# Fitting a minibinder to a DUF5615 protein

The surface this binder covers is a short helix, the loops around it and a neighbouring helical patch, where acidic side chains, hydrophobic residues and histidines lie close together. It belongs to a DUF5615 domain-containing protein from a Verrucomicrobiota bacterium.

Target sequence: MNLLDEQMRADQRELLRRWGIPVRQIGRDIAPSGIQDAEIIPFLHTLKRPTLFTHDEGFFDADFAHSHYCLVWLDTRDIEAALYVRRFLKHPRSNTQAKRLGTVARVHPGGVHFWPRHHAALQKIGWSESR

The starting minibinder, 89 residues long: SYAFSMRMVLYFLRRRYPSHPEEVEEAAEALRRLQELFDELGDDEAFTRAMAELVELMREGRRLEGEEEKRRHLRGFIRVLREQVAALA

A model of the two together, with the target as the first chain:
Amino acid sequence: MNLLDEQMRADQRELLRRWGIPVRQIGRDIAPSGIQDAEIIPFLHTLKRPTLFTHDEGFFDADFAHSHYCLVWLDTRDIEAALYVRRFLKHPRSNTQAKRLGTVARVHPGGVHFWPRHHAALQKIGWSESR
Amino acid sequence: SYAFSMRMVLYFLRRRYPSHPEEVEEAAEALRRLQELFDELGDDEAFTRAMAELVELMREGRRLEGEEEKRRHLRGFIRVLREQVAALA
Repeated sequence: MNLLDEQMRADQRELLRRWGIPVRQIGRDIAPSGIQDAEIIPFLHTLKRPTLFTHDEGFFDADFAHSHYCLVWLDTRDIEAALYVRRFLKHPRSNTQAKRLGTVARVHPGGVHFWPRHHAALQKIGWSESR
Repeated sequence: SYAFSMRMVLYFLRRRYPSHPEEVEEAAEALRRLQELFDELGDDEAFTRAMAELVELMREGRRLEGEEEKRRHLRGFIRVLREQVAALA
């Protein structure tokens, strides 16, 4: 399940849906409006293989990693969110739910910075690294 | 490990029930025990069911305004936690 945080712009949500990327938005399609960080992580455990996309840098922390979900900080402009969500979901390193589980990722114009499922060290890949 | 997720539940309880520190500590002990049991068990489906119950309690507790209602709800939360511990022990 692809989740958008409550602050995601409606035009970006609609663009993802037009591209055939199924998404649900916190506070609109799922979960209560105004949900706090302390409630979001427990909520993710109630879902099947969720990936959360958020503009909140606070989710980019290796301590938040768990095999039940993927956390993605979109370090991008709000009007570019849909583009980078699609790029992340199509990238060979992250294009399945199984590959995403356990990952905490920063998505930015230069590529992806992430903690992989079984590693403590931050890893970095570019958008052109498709092998 | 389920440690971070259980820590988030405890953080919610501490913020929501500042006037009831002894009962929050009872919940903290039960959460610590739950975490140990689930980390050892490793059963994500069982954890999902347990967490779904706690998430519903957190959602209900978020809406409460009166201190009597809050304390009563916190006691119910502790009861659920202890029942979950007992089911796994």

Every structure and binding outcome here is predicted, and none is measured. Each trial makes a substitution in the binder and compares the result with the parent, the best design so far.

## Trial 1: Arg15Gly

Problem: The starting design has no reliable bound model, so Arg15, in its first helix, has no known partners. Does predicted binding survive Arg15Gly intact?

Solution: No, it weakens, and the parent stays. The variant cannot be placed reliably either. Losing a charge or loosening the helix with glycine could be responsible.

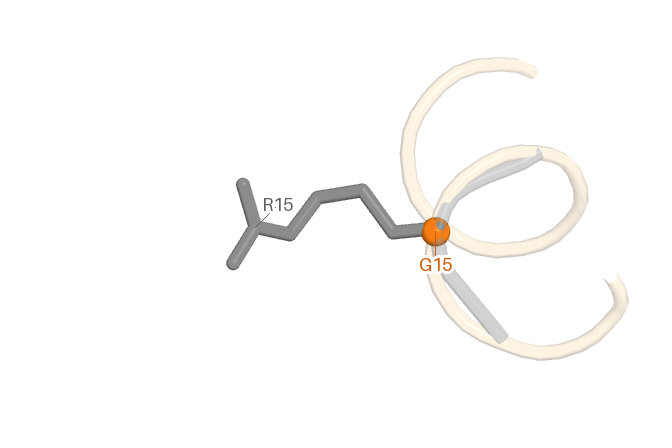
Arg15Gly, with the old side chain gray and the new residue orange; target residues, blue elsewhere, are too distant to appear. Here and below, any dashes link polar atoms that lie close in one sampled model; a bond that most other predictions lack is treated as absent in the text.

## Trial 2: Tyr11Phe

Problem: Tyr11 also lies in the first helix, its contacts uncertain. Does Tyr11Phe, which removes its hydroxyl, favour or disfavour binding?

Solution: It disfavours predicted binding and is dropped. A polar tip may be useful here, but there is no dependable complex to show why.

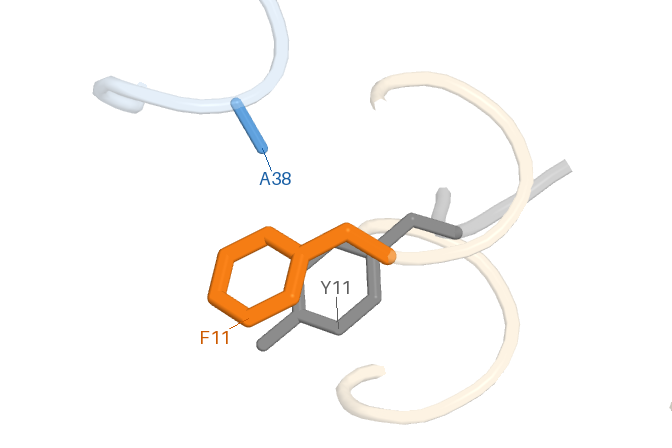
Tyr11Phe beside target Ala38.

## Trial 3: Met51Leu

Problem: Met51 sits in the binder's third helix, with no partners yet assigned. Would you expect Met51Leu to help the binder engage the target?

Solution: No, it should hinder engagement, so methionine stays. Branched leucine may fit less readily, though the binder's position remains too uncertain to tell.

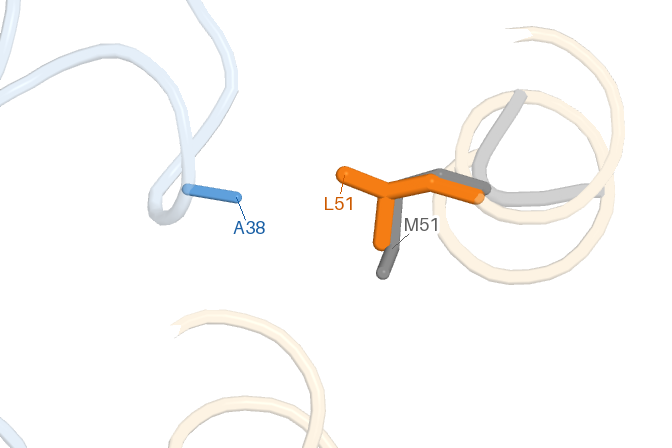
Met51Leu in superimposed binders, with target Ala38.

## Trial 4: Met8Phe

Problem: Met8 is a flexible first-helix residue whose contacts are unresolved. Does Met8Phe, which introduces a rigid ring, leave binding unchanged?

Solution: No, computed binding goes down, and the parent stands. No convincing binding mode emerges, so contacts cannot explain the loss.

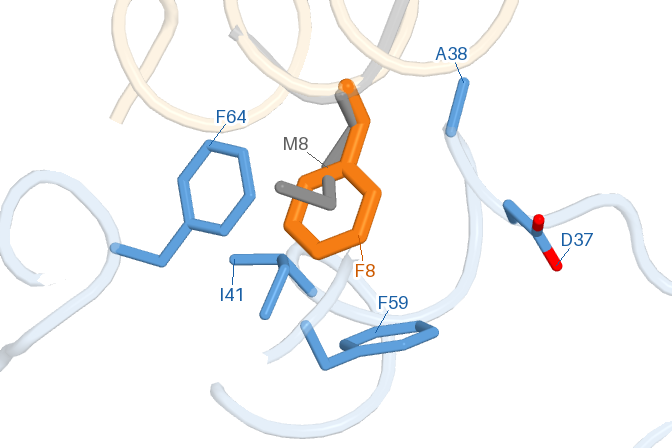
Met8Phe with target Asp37, Ala38, Ile41, Phe59 and Phe64.

## Trial 5: Ser1Leu

Problem: Ser1 begins the binder's opening loop and has no established contacts. How does the more hydrophobic Ser1Leu affect the thermodynamic favourability of binding?

Solution: It is predicted to go down, and serine stays. With neither design docked convincingly, the cause is unclear.

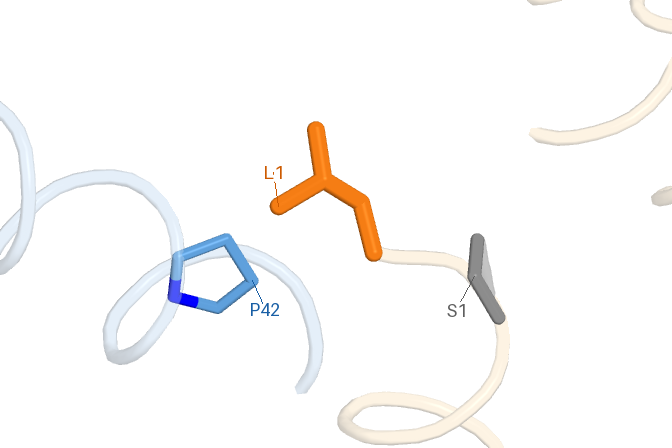
Ser1Leu in superimposed binders, with target Pro42.

## Trial 6: Phe4Tyr

Problem: Phe4 lies early in the first helix, its partners also undetermined. Is Phe4Tyr expected to increase affinity?

Solution: No, a decrease is expected, and the substitution is dropped. The added hydroxyl may make a bulky residue harder to accommodate, although the complex remains poorly defined.

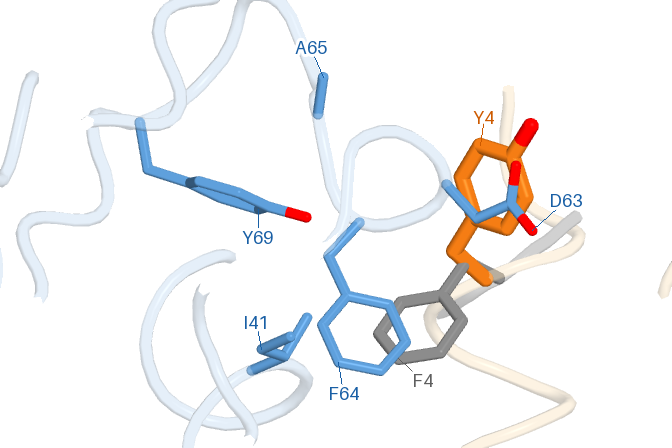
Phe4Tyr with target Ile41, Asp63, Phe64, Ala65 and Tyr69.

## Trial 7: Ser5Ala

Problem: Ser5, next along the first helix, likewise has no assignable contacts. Does predicted binding survive Ser5Ala intact?

Solution: Yes, and it improves greatly, making this variant the parent. The binder now takes a well-defined position, with Ala5 against target His45. Alanine favours helices more than serine does and has no hydroxyl to strip of water on burial. Either property could help seat the helix.

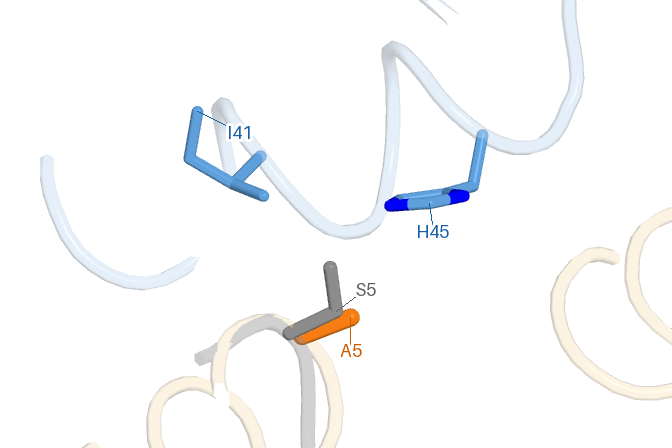
Ser5Ala with target Ile41 and His45.

## Trial 8: Phe47Tyr

Problem: In the new parent, Phe47 reaches from the third helix to rest on target His45. Does Phe47Tyr favour or disfavour binding?

Solution: It strongly disfavours predicted binding, so phenylalanine stays. The model loses its clear binding mode. The ring probably occupies a snug space where an extra hydroxyl finds neither room nor a hydrogen-bond partner.

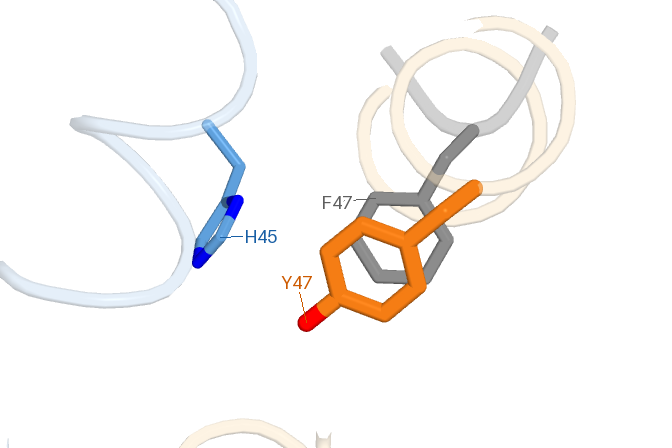
Phe47Tyr beside target His45.

## Trial 9: Leu54Phe

Problem: Leu54, in the third helix, makes no consistent target contact. Would you expect the larger side chain of Leu54Phe to help engagement?

Solution: No, modelled engagement seems about the same, and the parent is kept. Phenylalanine finds no lasting contact either, so the added bulk probably misses the interface.

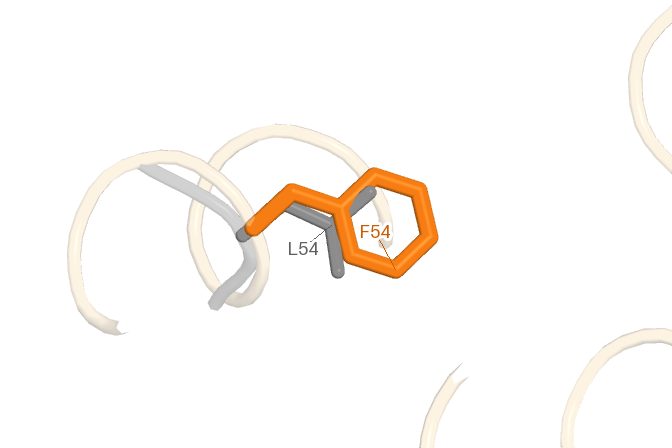
Leu54Phe, with no target residue near enough to draw.

## Trial 10: Met8Phe

Problem: With Ala5 in place, binder Met8 lies against target Ala38 and Pro42. Does Met8Phe leave binding unchanged in this parent?

Solution: No, predicted binding falls sharply, and methionine stays. The binder can no longer be placed with confidence. A flat, rigid ring may be unable to follow a surface that methionine bends to fit.

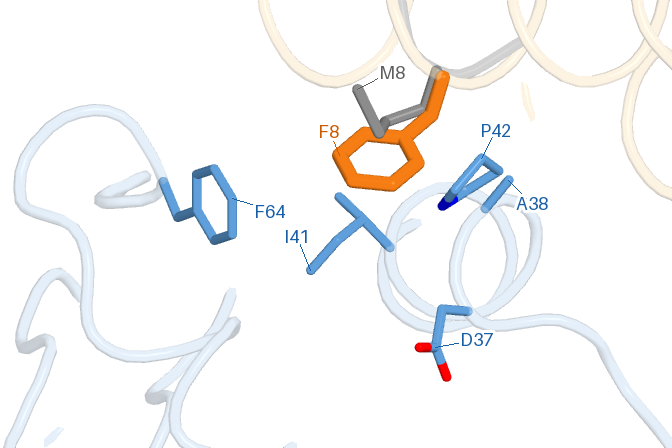
Met8Phe with target Asp37, Ala38, Ile41, Pro42 and Phe64.

## Trial 11: Met8Ile

Problem: Met8Ile replaces the same methionine, next to target Ala38 and Pro42, with a hydrophobic residue of similar volume. How is the favourability of binding affected?

Solution: It drops steeply in the prediction, and the parent stands. Again the bound arrangement becomes uncertain. Isoleucine is shorter and branches beside the backbone. Together with the phenylalanine results, this suggests that position 8 needs reach and flexibility as well as hydrophobicity.

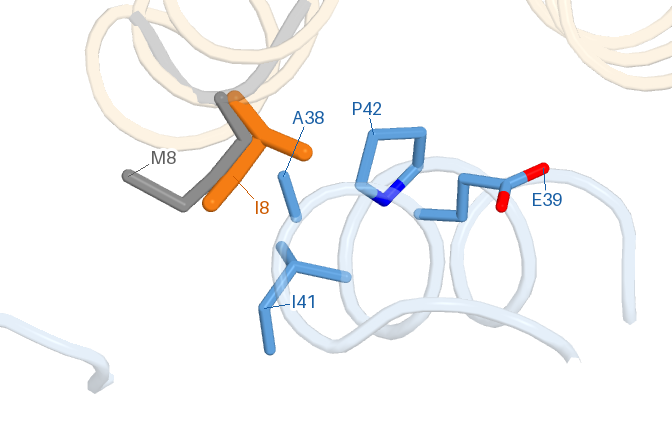
Met8Ile in superimposed binders, with target Ala38, Glu39, Ile41 and Pro42.

## Trial 12: Tyr2Thr

Problem: Tyr2, in the binder's opening loop, leans on target His45 and His66. Is Tyr2Thr, which keeps a hydroxyl on a smaller side chain, expected to increase affinity?

Solution: No, a large decrease is expected, and tyrosine stays. Thr2 only grazes His66. Elsewhere, binder Asp44 loses its hydrogen bond to target His68, and binder Arg62 loses contact with target Gln36. By spanning two histidines, the ring may help orient the whole binder.

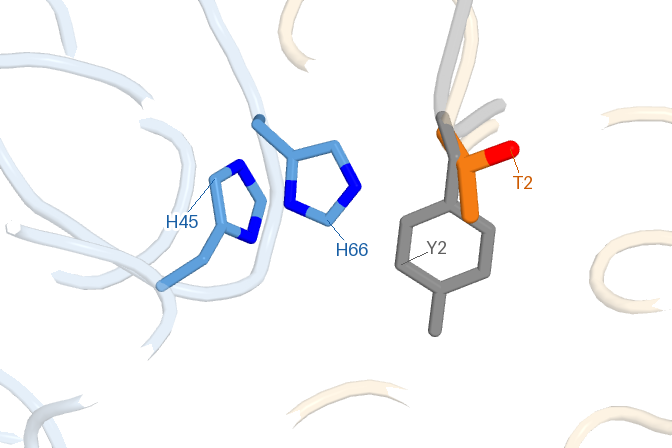
Tyr2Thr with target His45 and His66.

## Trial 13: Tyr2Glu

Problem: Tyr2Glu puts a flexible acid in place of the ring that meets target His45 and His66. Does predicted binding survive intact?

Solution: No, it weakens greatly, and the substitution is dropped. Glu2 hardly reaches His66, and the same Asp44 and Arg62 contacts disappear. A carboxylate can pair with histidine, but these two seem to prefer a broad aromatic surface.

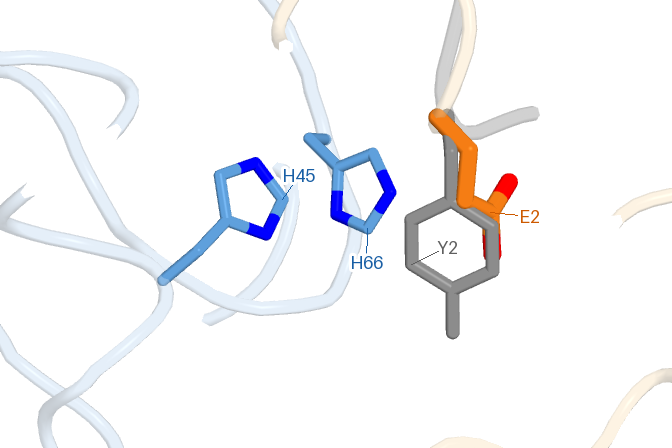
Tyr2Glu with target His45 and His66.

## Trial 14: Tyr11Lys

Problem: The parent's Tyr11 has no persistent contact with the target. Does Tyr11Lys, which adds a positive charge to the first helix, favour or disfavour binding?

Solution: It favours predicted binding and is carried forward alongside Ser5Ala. Lys11 forms a salt bridge with target Asp37 and lies against Ala38. These gains apparently outweigh the packing lost between binder Asp44 and target His68, and between binder Arg62 and target Gln36. Neither tyrosine nor phenylalanine offers the aspartate an opposite charge.

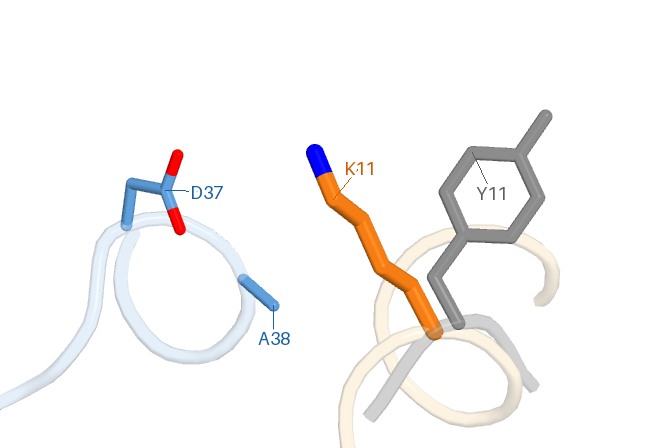
Tyr11Lys with target Asp37 and Ala38.

## Trial 15: Phe4Asn

Problem: Binder Phe4 now sits against target Ile41 and Phe64. Would you expect the smaller, polar side chain of Phe4Asn to help engagement?

Solution: No, computed engagement is essentially unaffected, and the parent stays. Asn4 keeps the Phe64 contact, gives up Ile41 and hydrogen-bonds to the backbone of target Asp63. The gains and losses may roughly cancel.

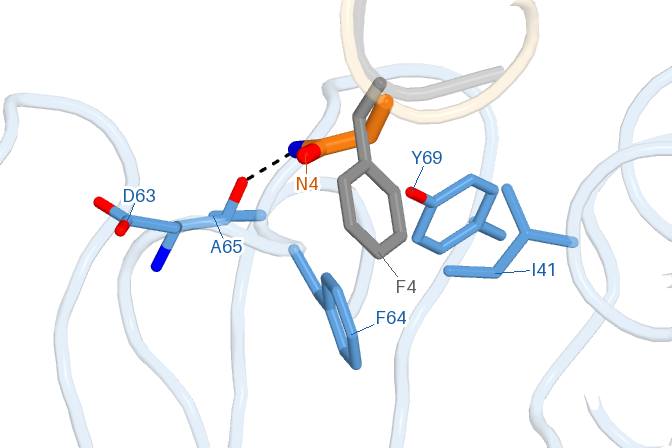
Phe4Asn with target Ile41, Asp63, Phe64, Ala65 and Tyr69.

## Trial 16: Phe4Ala

Problem: Phe4Ala leaves a methyl group in place of the side chain touching target Ile41 and Phe64. Does it leave binding unchanged?

Solution: No, predicted binding goes up, and this variant becomes the parent. Ala4 still touches Phe64, which binder Met8 now reaches too, while binder Asp44 regains its packing against target His68. A small, helix-friendly residue probably lets its neighbours settle better. That would fit bulky tyrosine faring worse and asparagine, smaller but a poorer helix former, breaking even.

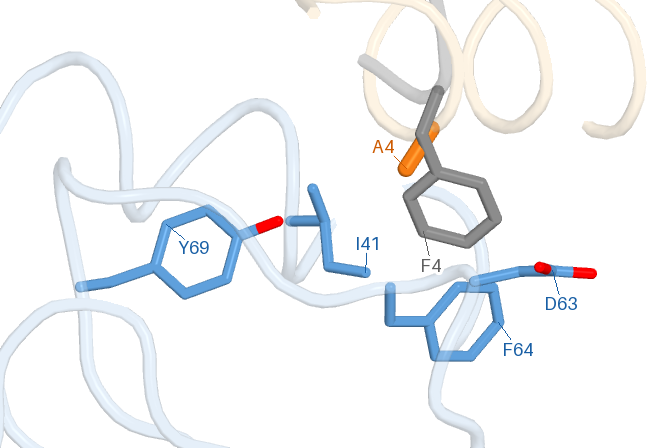
Phe4Ala with target Ile41, Asp63, Phe64 and Tyr69.

## Trial 17: Ala52Trp

Problem: Ala52, in the third helix, just brushes target Thr46. How does Ala52Trp affect the thermodynamic favourability of binding?

Solution: It is about the same in the prediction, so alanine stays. Trp52 makes fuller contact with Thr46, but perhaps covers too little of the target to matter.

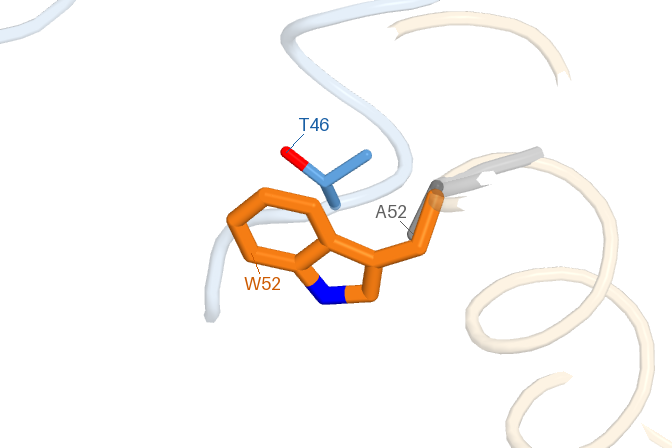
Ala52Trp beside target Thr46.

## Trial 18: His20Phe

Problem: His20 lies in a binder loop and has no regular target partner. Is His20Phe expected to increase affinity?

Solution: No, little change is expected, and the parent is kept. Phe20 also finds no partner, probably because it lies too far from the interface.

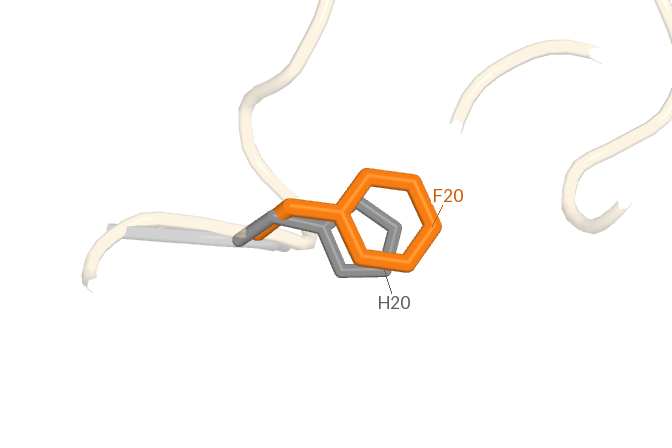
His20Phe, with no target residue near enough to draw.

## The best design: Phe4Ala/Ser5Ala/Tyr11Lys

The top-ranked variant has a confidently modelled interface and is predicted to bind far better than the start.

Its sequence: SYAAAMRMVLKFLRRRYPSHPEEVEEAAEALRRLQELFDELGDDEAFTRAMAELVELMREGRRLEGEEEKRRHLRGFIRVLREQVAALA

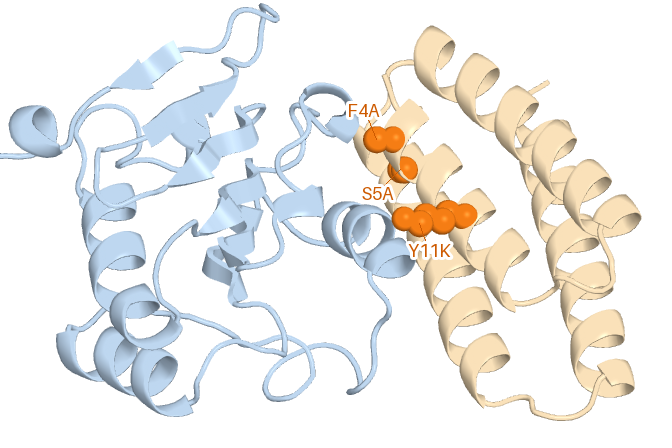
The final complex, with the target pale blue, the binder pale orange and the Phe4Ala/Ser5Ala/Tyr11Lys side chains as orange spheres.

## What this target wants from a binder

The predictions favour a hydrophobic core, supplied by the binder's first and third helices, around target Pro42 and His45. Flexible Met8 spans target Ala38, Ile41, Pro42 and Phe64. Binder Val9, Met51, Val55 and Met58 also gather on Pro42, while Phe47 meets His45 and Tyr2 bridges His45 and His66. Positions 4 and 5 do best with alanine. Ala5 brings the largest predicted gain, although its His45 contact is not among those of the final model, so its value may lie in shaping the helix.

Around that core, the models favour positive side chains opposite the target's acids: Lys11 and Arg15 pair with target Asp37, and Arg62 with target Glu39. Binder Asp44 hydrogen-bonds to target His68, and binder Thr48 to the backbone of His45. Of these polar contacts, the one made by Lys11 has the most direct support from a substitution.

The predictions argue against removing the ring at position 2, adding a hydroxyl at position 47, or putting an aromatic or branched residue at position 8. Larger hydrophobic residues at positions 20, 52 and 54 bring no computed benefit. What they favour is a close fit over the target's helix, with small residues where space seems tight and matching charges at the edge.